Editing a minibinder against a Caudoviricetes AAA-ATPase

Target, an AAA-ATPase from Caudoviricetes (possibly one domain of it): MSAVVGVVSRTLDCAARLARALNVARTVPMSVPSIKQGHGRGFSFDAVIVDDEVMPLDDCVLGTLAPAMHAHGAKMYAVREVEL

Starting design: MSEEEKLKKRREVSIKIIIEEAKENGEEVDESQIKIGDPEFETDDYLIYGGATNELKNGEKIAVIVIIDKNDKIRAFLFSGDIDGEELFNILYN

All structures and binding effects described here were computed, not measured, and should be read as predictions.

1. The first round combined F77M and L88I. On the binder's edge strand, Phe77 had packed against target Leu18, Ala21, Leu22, Val79 and Glu81, while Leu88, in the second helix, had rested on target Tyr77. Predicted binding was essentially unchanged, and neither edit was kept. Met77 lost Leu18 and Val79 but held the rest, and Ile88 still reached Tyr77, suggesting that other hydrophobic side chains could serve here.

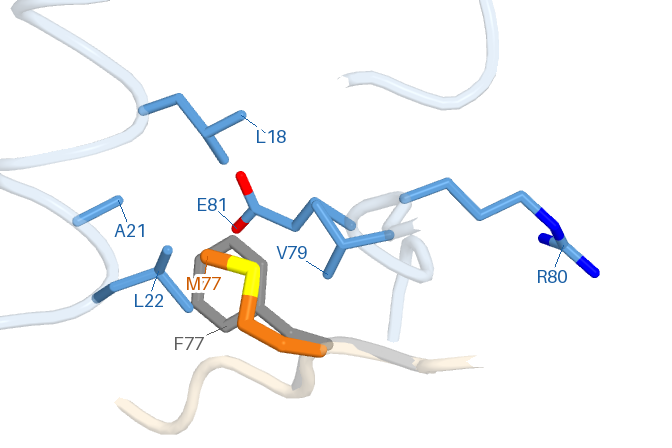
F77M, with the old side chain in gray, the new one in orange and target residues, including Ala21, Leu22 and Val79, in blue. Only one of the repeated predictions is pictured each time, with dashes for its possible hydrogen bonds; the text goes by what most predictions agree on, which may be fewer bonds.

2. A76S and S80Q altered two edge-strand residues whose backbones hydrogen-bonded to target Val82 and Ala78, respectively; Ala76 also touched target Leu84. The pair was predicted to be tolerated, without advantage, and was set aside. Both backbone bonds survived, and Ser76 added a hydrogen bond to the Val82 backbone. The pairing probably persisted because it relied on main-chain atoms.

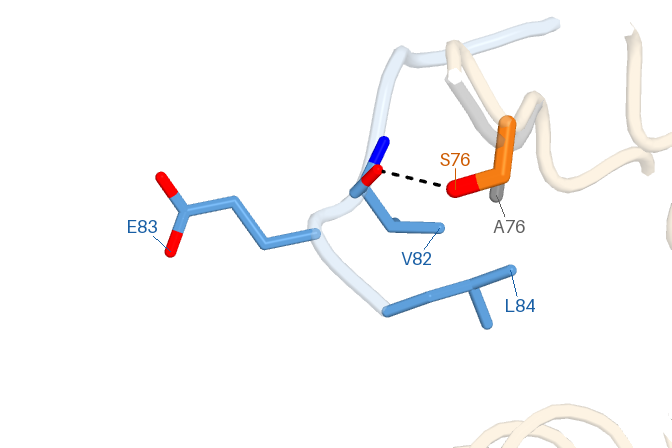
A76S beside target Val82, Glu83 and Leu84.

3. F77K and F79H replaced Phe77 and a second edge-strand aromatic, Phe79, which had packed on target Ile49 and Val79. The calculation strongly disfavored the variant, and it was discarded. No reliable binding arrangement emerged, plausibly because charged and polar groups are costly to bury against a hydrophobic surface.

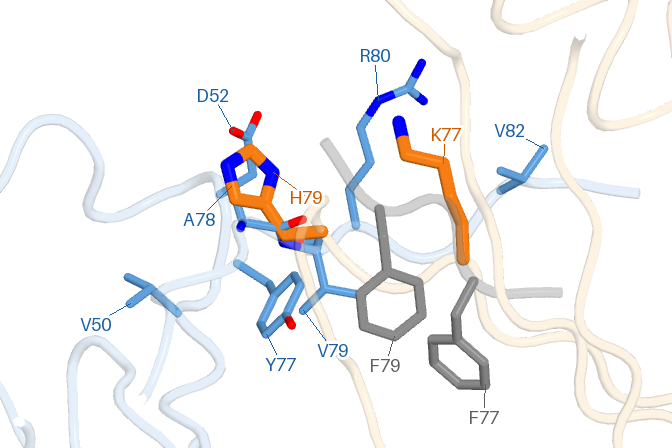
F77K and F79H, laid onto the earlier design's pose, near target Tyr77, Ala78 and Val79.

4. I91T changed a second-helix residue that had lain against target Asp46. The edit was computed to be favorable, giving a new best design so far. Thr91 kept that contact, binder Asp82 gained a backbone hydrogen bond to target Lys75, binder Glu87 packed on the same lysine, and binder Tyr93 reached target Val24. Any benefit may have come from these small adjustments more than from threonine itself.

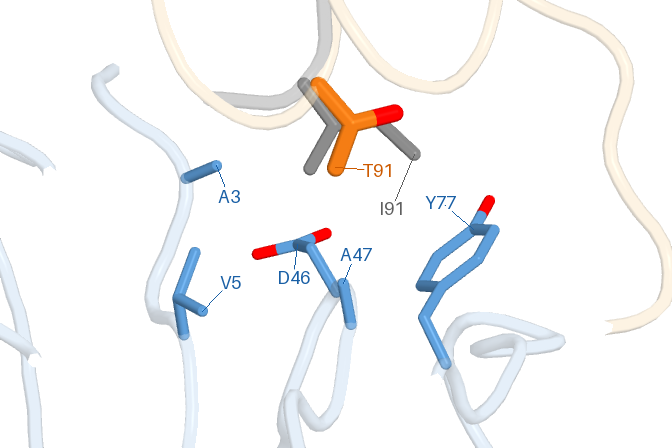
I91T near target Asp46, Ala47 and Tyr77.

5. Next came A76M and Y93M. Ala76 had sat against target Leu84, while Tyr93 had hydrogen-bonded to the backbone of target Leu22 and packed on Val24. The modelled interface deteriorated, and the edits were dropped. Met93, lacking a hydroxyl, only grazed Leu22. Met76 added packing on target Val82, but binder Val13 lost Leu84 and binder Asp82 lost its backbone bond to Lys75. Either crowding or the missing tyrosine could have been responsible.

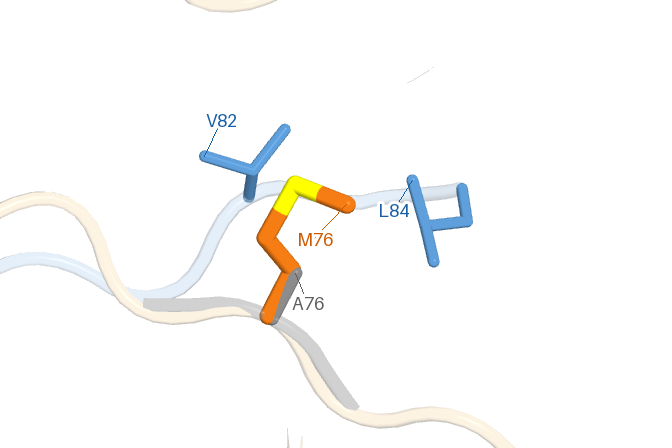
A76M beside target Val82 and Leu84.

6. R75A and Y93N removed the edge-strand arginine's salt bridge to target Glu81 and the tyrosine ring next to target Leu22 and Val24. Together they were predicted to be severely damaging and were rejected. The complex could not be modelled with confidence. Two polar anchors had probably gone at once, although their shares could not be separated.

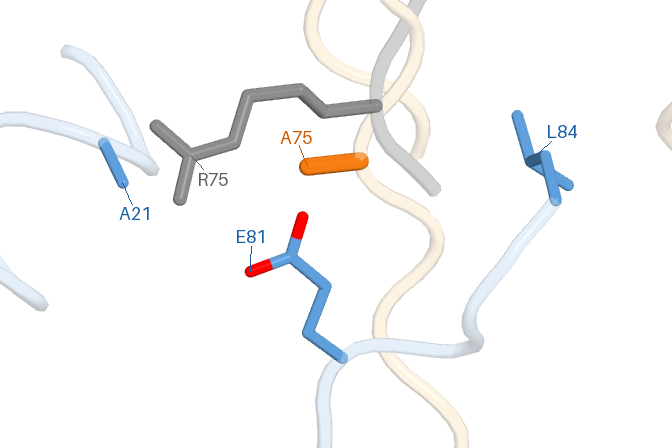
R75A, laid onto the earlier design's pose, with target Ala21, Glu81 and Leu84.

7. F77W and L78P changed adjacent edge-strand residues: Phe77, lying over target Ala21, Leu22, Val79 and Glu81, and Leu78, which packed on target Arg80 and paired with its backbone. Predicted binding was greatly reduced, so neither was retained. Trp77 touched more of the target and Pro78 kept a backbone bond, though binder Ala76 lost Leu84. These contacts hardly explained so large a decline; proline, which lacks an amide hydrogen, may have strained the strand, or tryptophan may have been too bulky.

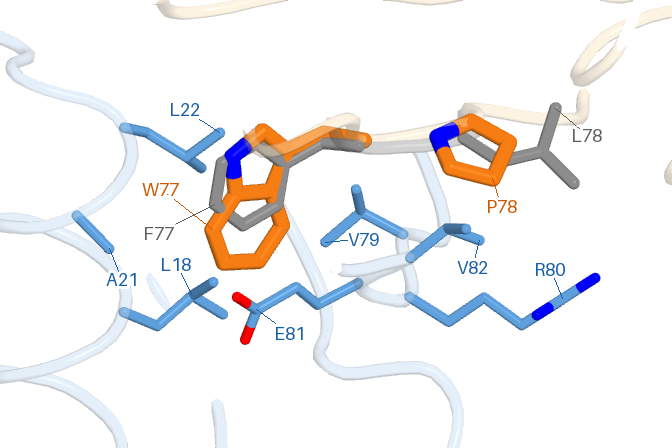
F77W and L78P with target Leu22, Val79, Arg80 and Glu81.

8. Y46F and I74P were tested together. Tyr46, on the binder's second strand, had touched target Asn23, and Ile74, on the edge strand, had touched target Leu84. The combination was computed to be unfavorable and was abandoned. Both contacts remained, and binder Ile17 also reached Leu84, leaving a backbone distorted by proline as one possible cause.

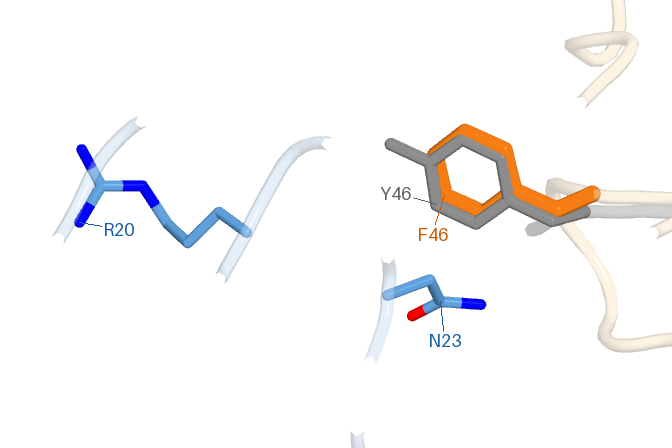
Y46F near target Arg20 and Asn23.

9. T43A shortened a binder loop residue that had only brushed target Asn23. The calculation was indifferent to the edit, which was not adopted. Ala43 was just as marginal a contact, so this position apparently contributed little.

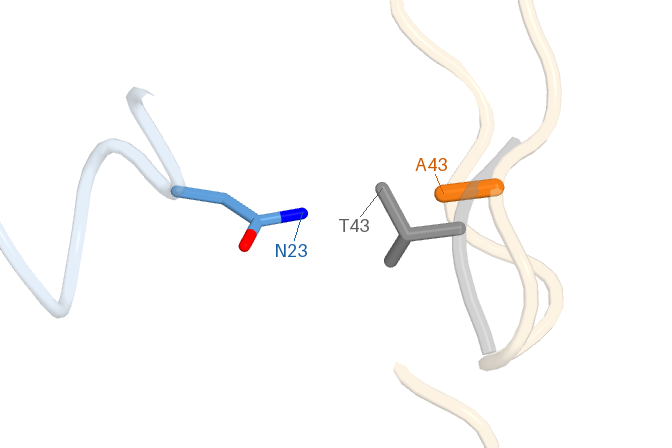
T43A near target Asn23.

10. A76V and E87D involved the alanine facing target Leu84 and a second-helix glutamate that formed a salt bridge with target Lys75. The calculation disfavored them, and the best design so far stood. The shorter Asp87 lost the bridge, and binder Asp82 also lost its bonds to Lys75. Val76 packed on target Val82 while binder Val13 lost Leu84, as had happened with methionine. Both extra bulk and shortened reach were plausible causes.

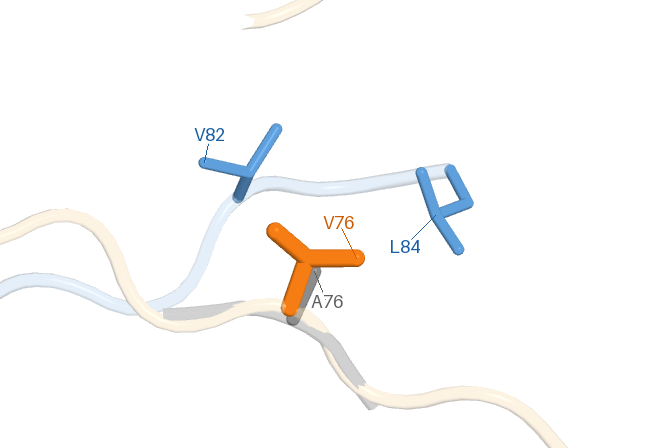
A76V beside target Val82 and Leu84.

11. E24K reversed the charge of a first-helix residue that had scarcely reached target Arg80, and G51P altered a loop residue with no persistent target contact. Predicted binding was improved, and both edits were carried forward. The contacts did not account for this: Lys24 placed a like charge near Arg80, and Pro51 stayed off the target. Proline may have stiffened the loop, but neither edit was tested alone.

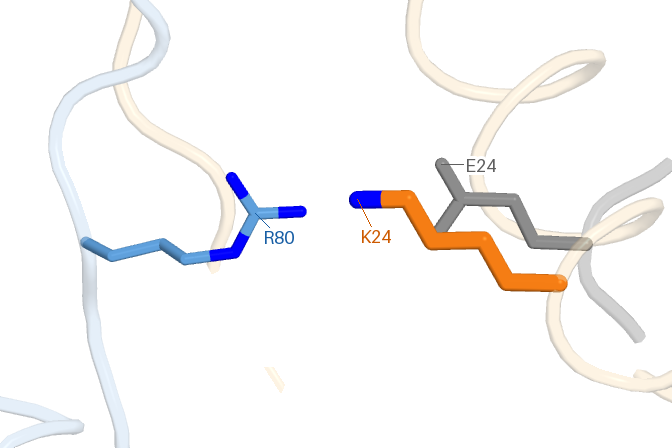
E24K near target Arg80.

12. L92R replaced a second-helix leucine nestled among target Val5, Val24 and Ile49. The modelled interface deteriorated sharply, and leucine was kept. Arg92 touched only Val24, and binder Arg75, Asp82 and Tyr93 each lost a contact. This lone edit suggested that the hydrophobic patch could not accommodate a long, charged side chain.

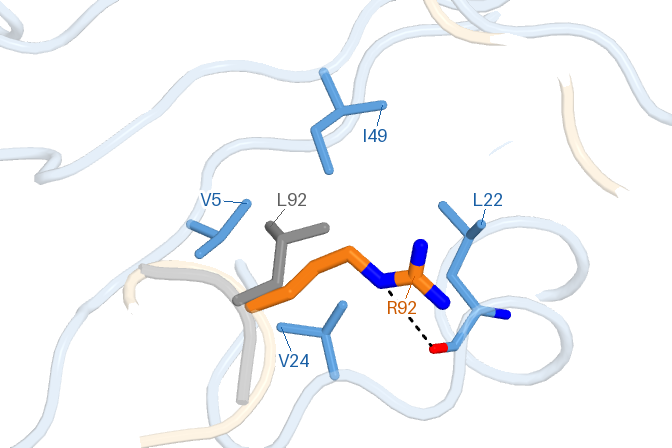
L92R with target Val5, Leu22, Val24 and Ile49.

13. P39M and E40Y changed a loop residue and the adjoining first-strand residue, neither in regular contact with the target. The pair was predicted to be advantageous and joined the best design so far. Neither new side chain engaged the target, so the effect was presumably indirect, perhaps acting through the binder's own fold.

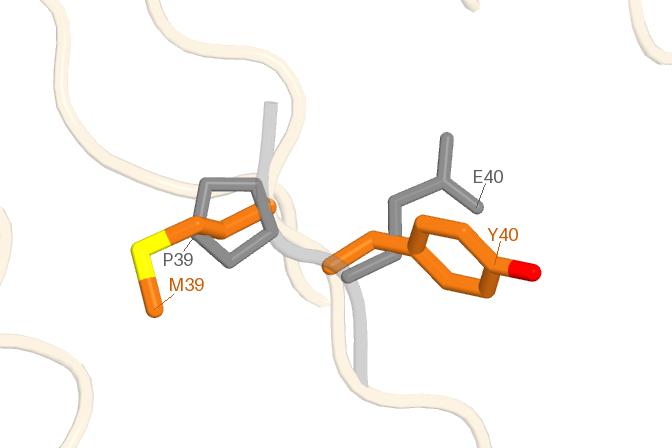
P39M and E40Y, with no target residue close enough to be drawn.

14. D82L and L88K replaced the loop aspartate that held target Lys75 by a salt bridge and a backbone hydrogen bond, and the leucine resting on target Tyr77. Predicted binding was reduced, and the variant was dropped. Leu82 made only glancing contacts, while Lys88 left Tyr77 and hydrogen-bonded to the backbone of target Gly73. Binder Glu87 also lost Lys75, and binder Thr91 lost Asp46. One new bond apparently could not replace the charge pairing and packing.

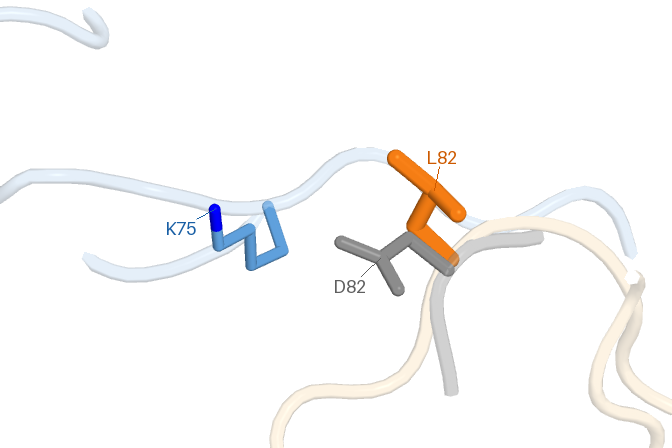
D82L beside target Lys75.

15. T91I restored isoleucine where threonine had touched target Asp46. The reversal was computed to be about neutral, and Thr91 stayed. Ile91 made the same contact, although binder Glu87 no longer packed on Lys75. The advantage of threonine in round 4 thus appeared to depend on the surrounding sequence, or to be uncertain.

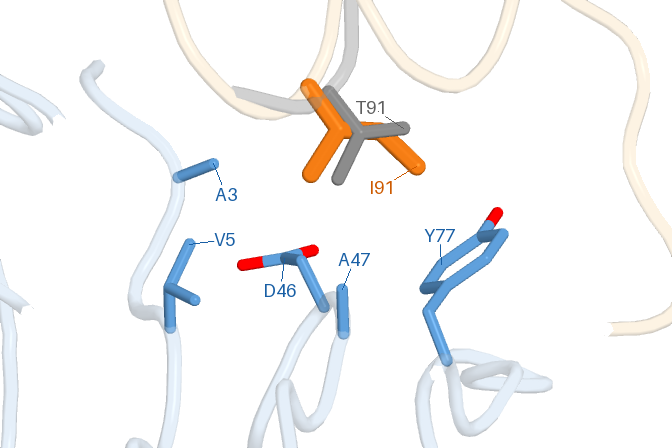
T91I near target Asp46, Ala47 and Tyr77.

16. Y46F returned alongside I48V on the second strand, where Tyr46 had packed on target Asn23 and Ile48 had just skimmed target Leu22 and Asn23. The edits were predicted to be tolerated but brought no gain and were not kept. Phe46 held Asn23, while Val48 fell out of contact. The tyrosine hydroxyl seemed dispensable, making I74P the likelier cause of the decline in round 8.

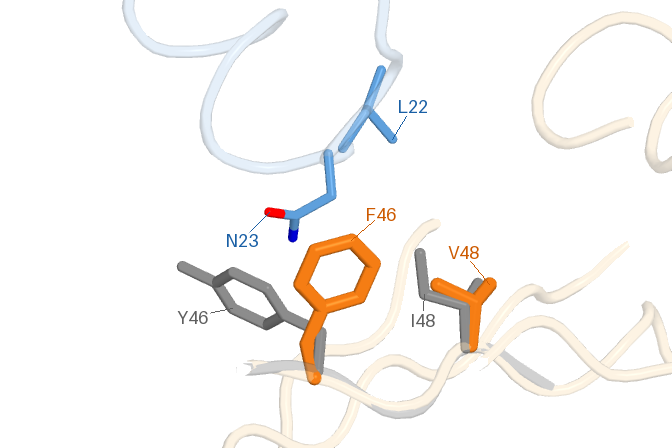
Y46F and I48V near target Leu22 and Asn23.

17. S80Y enlarged the edge-strand residue paired with the backbone of target Ala78. Predicted binding was nearly unchanged, and serine remained. Tyr80 preserved the backbone bond, though binder Leu78 stopped packing on Arg80. As with glutamine, the side chain appeared to matter little.

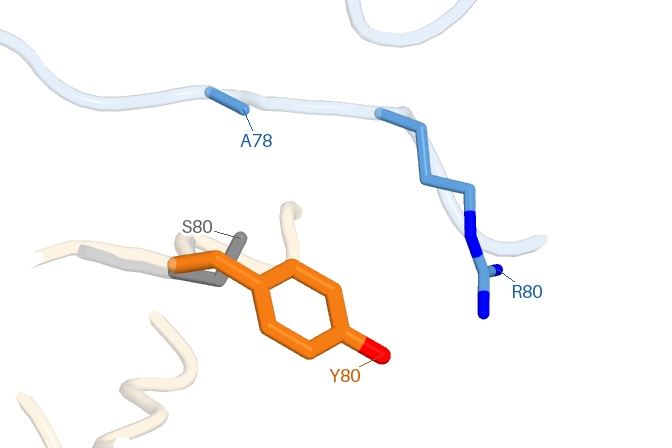
S80Y near target Ala78 and Arg80.

The best design overall came from round 13 and carried E24K, P39M, E40Y, G51P and I91T. The calculation favored it strongly over the start, and its interface was modelled with confidence.

Final design: MSEEEKLKKRREVSIKIIIEEAKKNGEEVDESQIKIGDMYFETDDYLIYGPATNELKNGEKIAVIVIIDKNDKIRAFLFSGDIDGEELFNTLYN

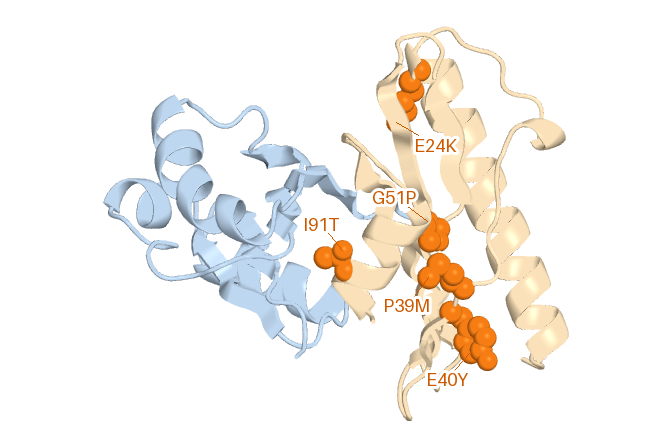
The whole final complex, with the target in pale blue, the binder in pale orange and side chains differing from the start as orange spheres.

For this target, the predictions favored an edge strand in which binder positions 76, 78 and 80 paired with the backbones of target Val82, Arg80 and Ala78. Position 76 appeared to suit a small residue, whereas position 80 was permissive. Hydrophobic side chains were favored at binder 77 and 79, over target Leu22, Ile49 and Val79, at 88 against Tyr77, and most clearly at 92, among Val5, Val24 and Ile49.

Around this core, the favored designs kept binder Arg75 opposite target Glu81, Glu21 opposite target Arg80, Asp82 and Glu87 around target Lys75, and Tyr93 bonded to the target's Leu22 backbone. The predictions argued against charges at the hydrophobic positions, proline in the edge strand, bulk at 76 and removal of the polar anchors, though most of this evidence came from paired edits. They also favored some edits outside the contact surface, for reasons the contacts left unexplained.